Q: What chemical problem does this site pose for a binder?

A: The site, on an iron-sulfur cluster biosynthesis family protein from Bacillaceae, mixes oily side chains with charged groups and exposed backbone. A binder has to cover the oily parts without stranding polar groups away from water. Nothing here is measured in a lab: every structure and outcome is a computed prediction.

Q: The target sequence is: MEIVWEEQAIAKLTQLTDGKQGYVKLIYDSEDCGCGDDGVSTLWFISEPEGNEMVVKTNIGDMLVDQDKLIYMDEEMTIAWVEDFNSFRLKNKNGIINPFMHFYNWVK

The starting minibinder is: PYSEKEMLEILEFIVKRYQKKGSLEEIEIKSLEKFAEEQPDEEMREKIREFIKHVLKNKNKLSKEARKRLRKIQKKLNQ

The predicted pose of the binder on its target:
């Protein structure tokens, strides 16, 4: 399982984390999607791992993923920034997984 | 600009989420506005019109401003 951040998404992540130390975590919330077993992805920036995460390699370093949510993930994914909507977008080789992926900074 | 494939994928995501939650987020309405501005083909216009017609029948989770924006999209798609 690998995640690739596009350059505009890297720049935006750097801006949104504002020089603070933390972990980027990919969250899947199945309650936001009415499409059967599919979850809706969200990005969290957190101070400490919660303890049940899998570490996933990316082109900008390691990310965290909930281990019990892996069934909602593809092996290779891309994170893009879409300037027109001020939003991240999660894609794979087949198309768009989440066109409006939200980012929450929990690091204070 | 969006390809027809991208518009369809995004619209399908919006429809699926609406069927579950019964609401639209600001960014979803903004996407539909953007699609209408790009003058998509008739098949895509019809898909968007049918979705908006469905949403407007169920007003209980829409603000007045959201309804106004959706009606404006309908008007643009009927041009």

Is K34I in the binder something I'd regret ordering?

A: Not really; predicted binding is about unchanged, so K34 stays. In helix 2, the lysine forms a salt bridge with target D84 and rests against target F85. Isoleucine keeps only the F85 contact, and binder K21 also loses its bridge to target D32. Neither bridge seems essential here.

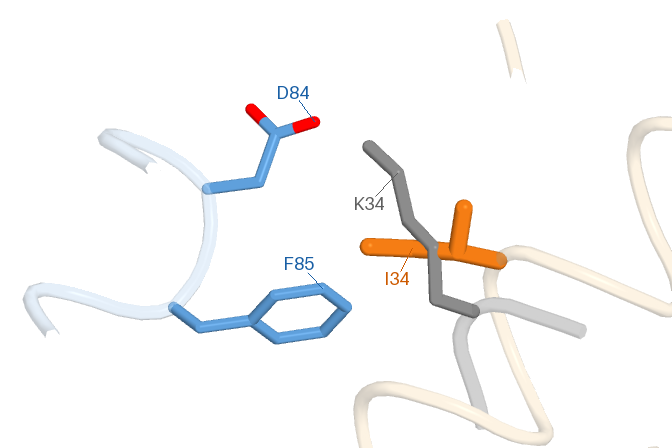
Binder swap K34I beside target D84 and F85, with the old side chain gray, the new one orange and target residues blue. The close-ups each come from a single predicted structure, whose polar contacts are dashed; the text goes by what most predictions agree on, which may be fewer bonds.

Q: In which direction does G22N move binding?

A: Upward, in the prediction, making this the best design so far. Neither residue at this loop position holds a contact with the target, while binder K5 and K30 lose theirs with target N94 and F85, respectively. The contacts don't explain the gain.

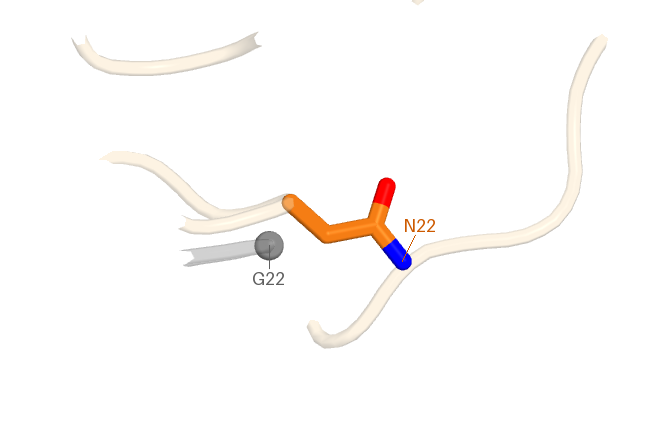
Binder swap G22N, with no target residue near enough to draw.

Q: Tighter or looser after E6A?

A: Far looser by prediction, and the swap is dropped. In helix 1, E6 only grazes target R89 and I96, yet the alanine mutant has no reliable bound structure. Such light contact doesn't account for so large a loss.

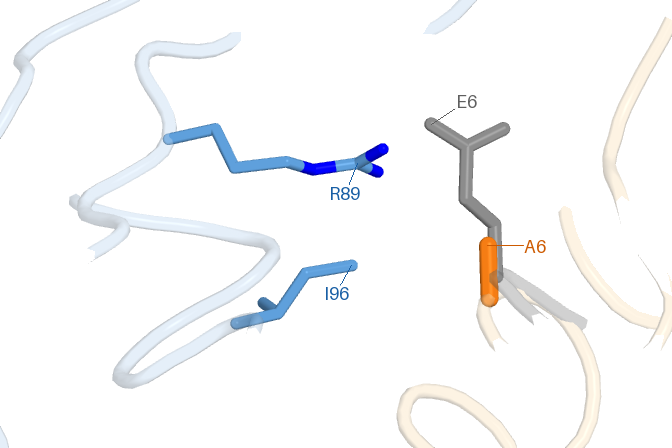
Binder swap E6A with target R89 and I96.

Q: Would I regret ordering S31A?

A: No, predicted binding improves, and the swap is kept. Both residues sit in helix 2 against target F85 and F100. Alanine probably suits those rings because it has no hydroxyl to bury, and it also favors a helix.

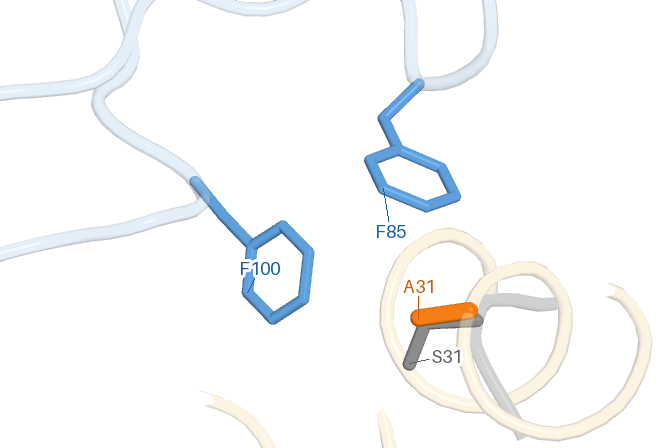
Binder swap S31A with target F85 and F100.

Q: Which way does binding go with K16R?

A: No real change is predicted, so K16 stays. Neither side chain has a lasting hold on the target from this spot in helix 1. Binder R17 comes to touch target V40, with no evident benefit.

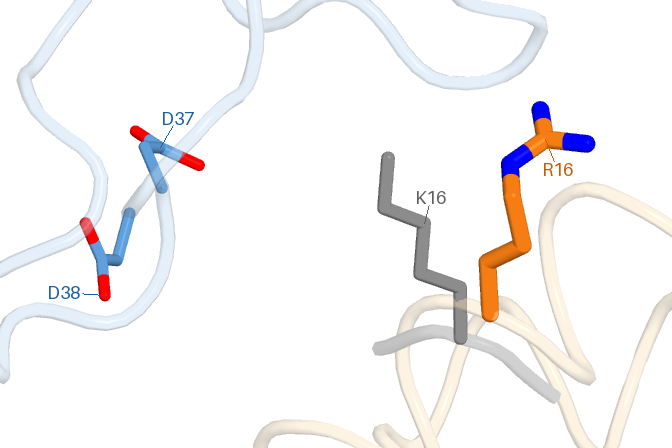
Binder swap K16R with target D37 and D38.

Q: Is F13Y tighter or looser?

A: Much looser, the prediction says, so F13 stays. Its ring extends from helix 1 onto target N98, P99 and F100, whereas the tyrosine mutant cannot be placed with confidence. The added hydroxyl may have no room or no polar partner.

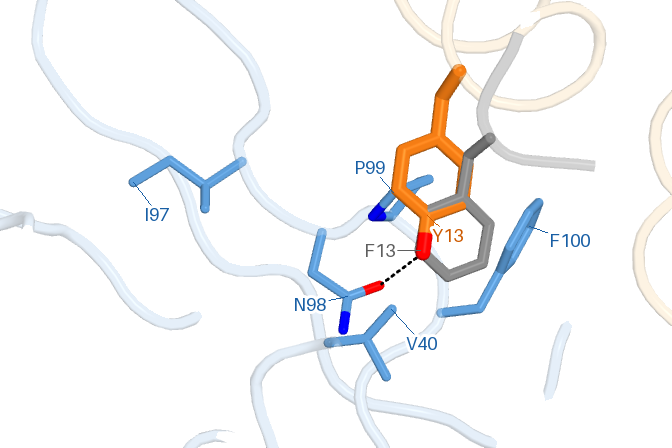
Binder swap F13Y with target V40 and I97 through F100.

Q: Would F13W be an order to regret?

A: Not really; expected binding is about level, and the swap isn't adopted. Tryptophan keeps target P99 and F100, gives up N98 and hydrogen-bonds to the backbone of target I97. Binder K16 also gains a salt bridge with target D38. A larger ring seems acceptable here, perhaps because its polar group finds a partner.

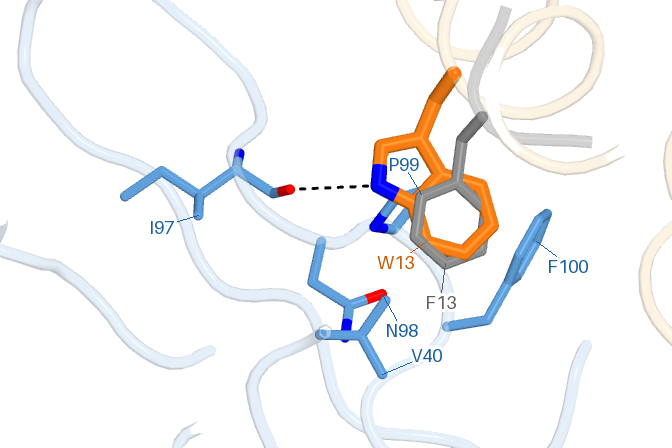
Binder swap F13W with target V40 and I97 through F100.

Q: What is the direction of any change with I10D?

A: Downward: modelled binding deteriorates, so I10 stays. From helix 1, isoleucine covers target I96, P99 and F100. Aspartate keeps only P99 and bridges to target R89, while binder E9 loses its hydrogen bond to the target I96 backbone. The new charge pair apparently can't repay those losses.

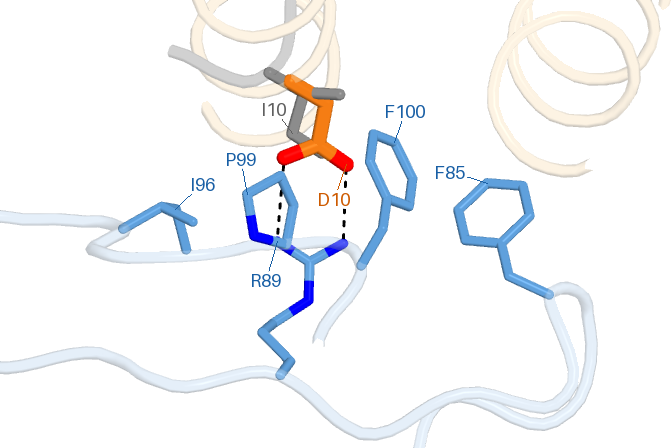
Binder swap I10D with target F85, R89, I96, P99 and F100.

Q: Tighter or looser with I27L?

A: Looser, as computed, and it is set aside. Both residues reach from helix 2 to target F85 and F100, so the contacts don't distinguish them. Leucine branches farther from the backbone, which may fit those rings less well.

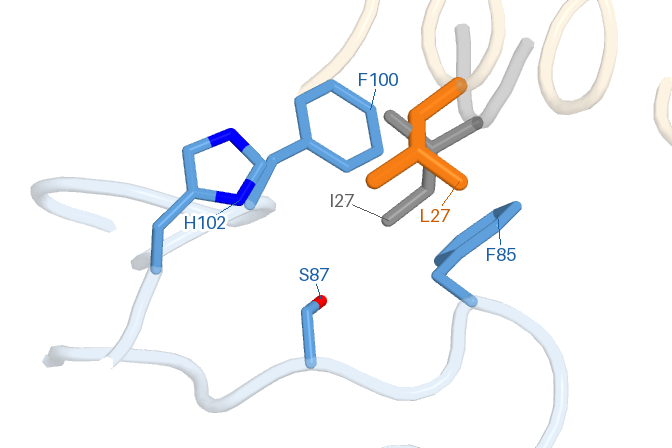
Binder swap I27L with target F85, S87, F100 and H102.

Q: Any regret in ordering K20H?

A: Not really; predicted binding hardly moves, and K20 remains. The lysine in helix 1 brushes target C33 and D37, while histidine settles against target G34 and C35. Closer contact with this stretch seems to add little.

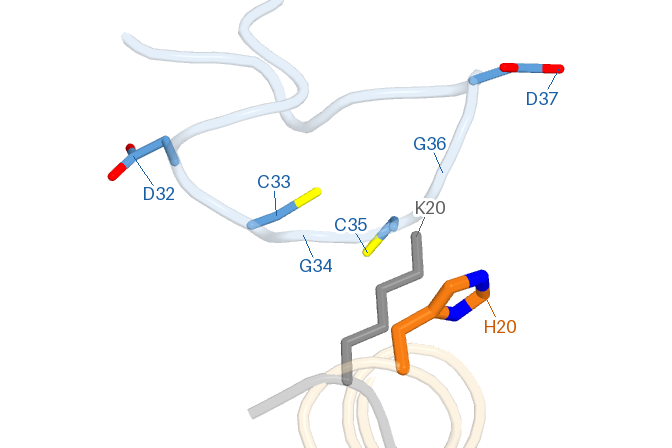
Binder swap K20H with target D32 through D37.

Q: The best design so far carries G22N and S31A. Which way does K34I move it?

A: Upward: predicted binding improves, and the swap is kept. The lysine's salt bridge with target D84 gives way to isoleucine lying against target D84 and F85, and binder Y2 gains a hydrogen bond to D84. The same swap was neutral earlier, so its value appears to depend on the rest of the binder.

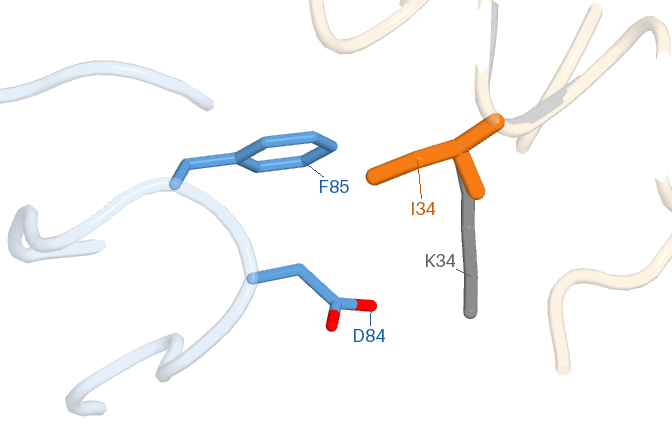
Binder swap K34I with target D84 and F85.

Q: Does E28L make binding tighter or looser?

A: Far looser in the prediction, so E28 stays. The glutamate in helix 2 leans on target F100, but leucine makes no stable contact. Binder I27 loses target F85, and binder A31 loses target F100. New polar links, from binder E6 to target K91 and binder K21 to the target D32 backbone, don't compensate. Helix 2 may have shifted on the rings.

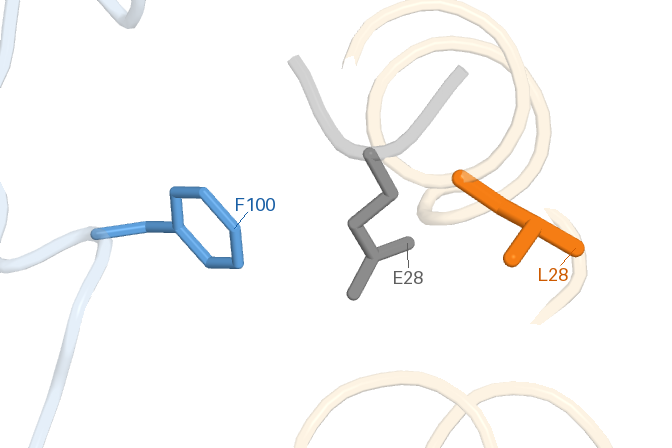
Binder swap E28L with target F100.

Q: Is F13A something I'd regret ordering?

A: Probably; predicted binding gets much worse, and it is dropped. Phenylalanine now spans target V40, N98, P99 and F100, while alanine reaches only P99. Binder I14 loses target F100, and binder Y2 and I34 lose their links to target D84, suggesting that the ring steadies the wider interface.

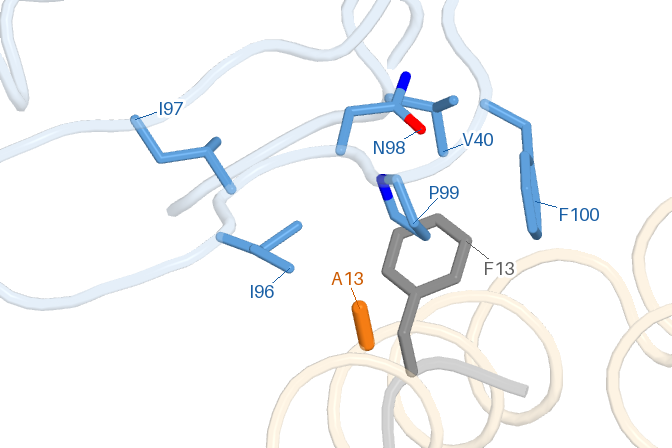
Binder swap F13A with target V40 and I96 through F100.

Q: In which direction does I27V take binding?

A: Upward, as modelled, giving a new best design so far. Valine touches target F85 and F100 just as isoleucine does. Since leucine does worse, this spot probably prefers a compact side chain branched close to the backbone.

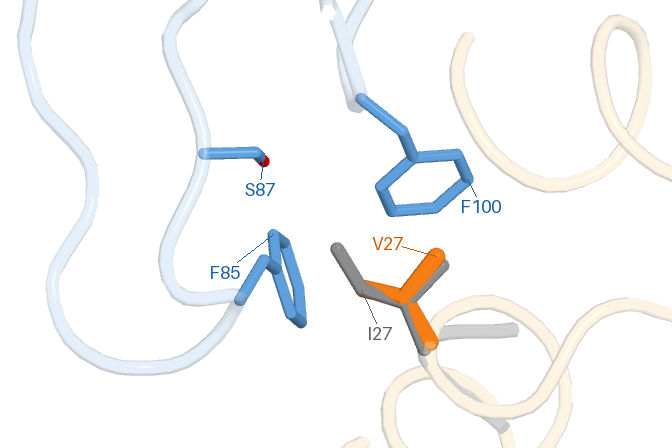
Binder swap I27V with target F85, S87 and F100.

Q: Tighter or looser after M44I?

A: Neither, really, by prediction, so M44 stays. Both residues, in helix 3, lack any steady contact with the target. Binder I34 slips off target F85 at no apparent cost.

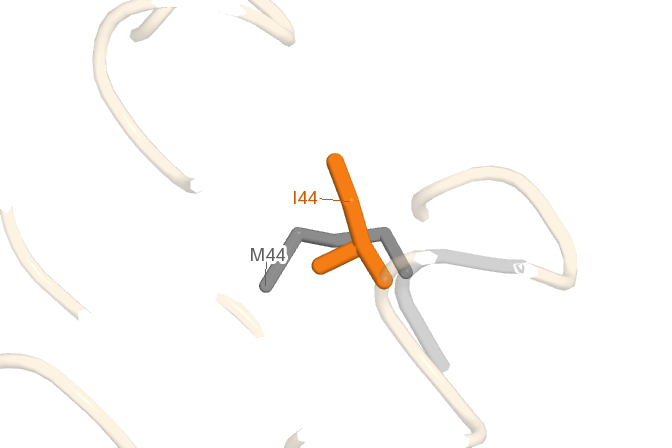
Binder swap M44I, with no target residue near enough to draw.

Q: Would I regret F13T?

A: Probably; expected binding falls sharply, and F13 remains. Of target V40, N98, P99 and F100, threonine retains only P99. Like alanine, it seems too small to cover that surface.

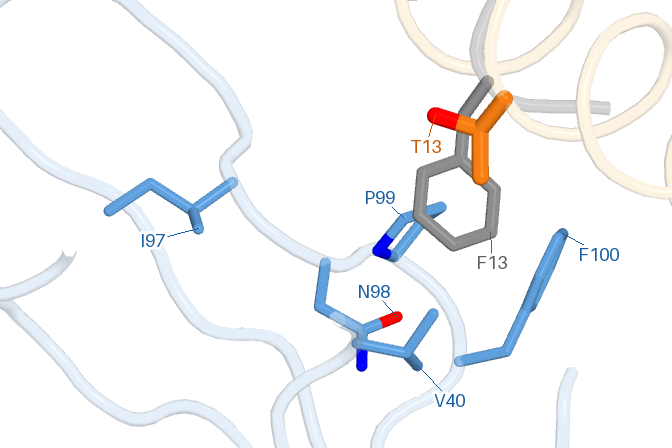
Binder swap F13T with target V40 and I97 through F100.

Q: Which way does binding move with N58E?

A: Neither way, in the prediction, and N58 stays. This loop position doesn't engage the target with either residue, so the added charge presumably has nothing there to act on.

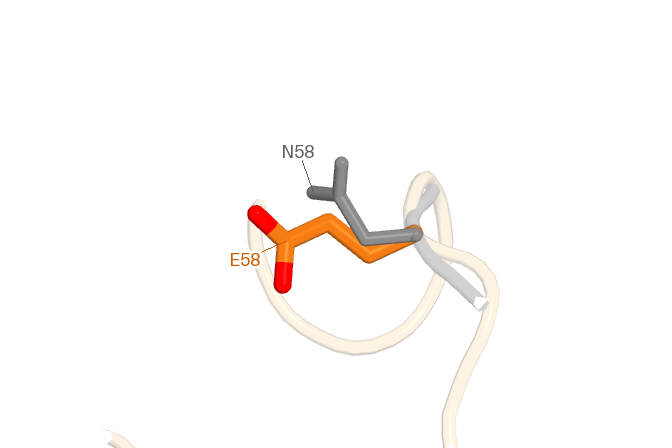
Binder swap N58E, with no target residue near enough to draw.

Q: Is I10F tighter or looser?

A: Much looser, as computed, so it is discarded. Phenylalanine keeps isoleucine's contacts with target I96, P99 and F100 and adds F85, while binder K30 gains a hydrogen bond to the target D84 backbone. The contacts don't explain the drop, though the ring may be too bulky. With aspartate also worse, the position seems to need both an oily surface and a modest size.

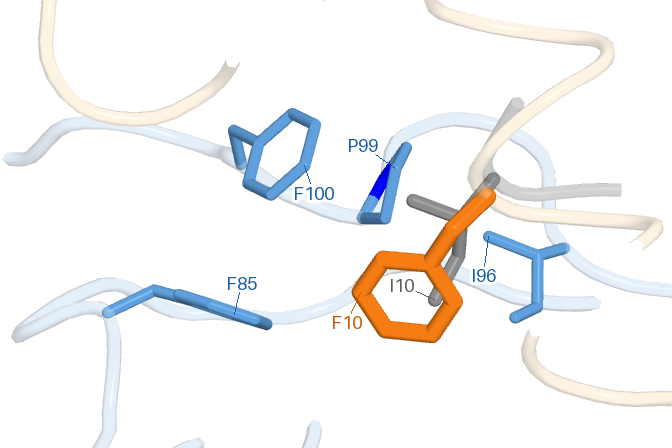
Binder swap I10F with target F85, I96, P99 and F100.

Q: Is Y2A an order I'd regret?

A: Probably; predicted binding worsens, so Y2 stays. From the opening loop, tyrosine hydrogen-bonds to target D84 and lies against target F85, and alanine does neither. Binder I34 also loses D84, and a new contact between binder E6 and target I96 doesn't make up for it. Tyrosine likely suits this spot by offering both a hydroxyl and a ring.

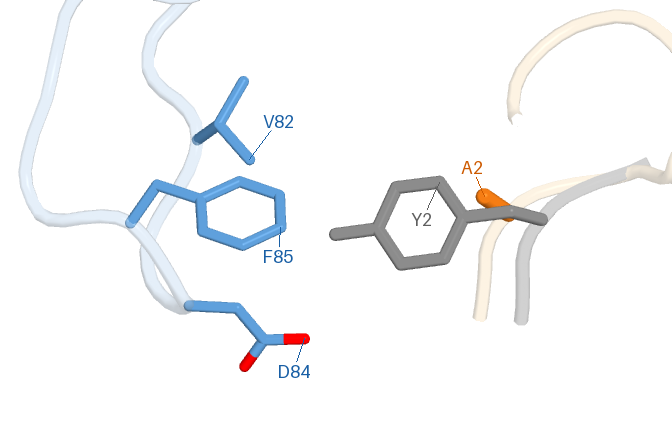
Binder swap Y2A with target V82, D84 and F85.

Q: Which design comes out best overall?

A: The one carrying G22N, S31A, K34I and I27V. It is predicted to bind far better than the start, with a confidently modelled interface.

Its sequence is: PYSEKEMLEILEFIVKRYQKKNSLEEVEIKALEIFAEEQPDEEMREKIREFIKHVLKNKNKLSKEARKRLRKIQKKLNQ

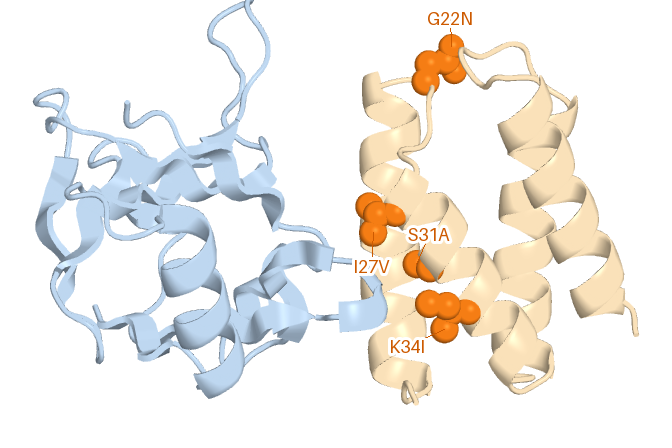
The whole final complex, with the target pale blue, the binder pale orange and side chains that differ from the start as orange spheres.

Q: What does this target want from a binder?

A: The predictions favor closely fitted nonpolar cover for target F85, I96, P99 and F100. In binder helix 1, that means isoleucine at 10 and phenylalanine at 13, where tryptophan is tolerated, with I14 also touching target F100. In helix 2, they favor valine at 27 and alanine at 31 against the target's rings, plus isoleucine at 34 once N22 and A31 are present.

Among the binder's polar residues, they favor Y2 beside target D84 and F85, and keeping E6, E28 and N22, although the contributions of E6 and N22 are unexplained. Binder E9 also hydrogen-bonds to the target I96 backbone, but no swap tests it. The swaps tried at binder positions 16, 20, 44 and 58 make little predicted difference.

The predictions argue against small residues or tyrosine at binder position 13, aspartate or phenylalanine at 10, leucine at 27 or 28, and alanine at 2 or 6. Here, fit appears to matter more than an added salt bridge or a bigger oily side chain.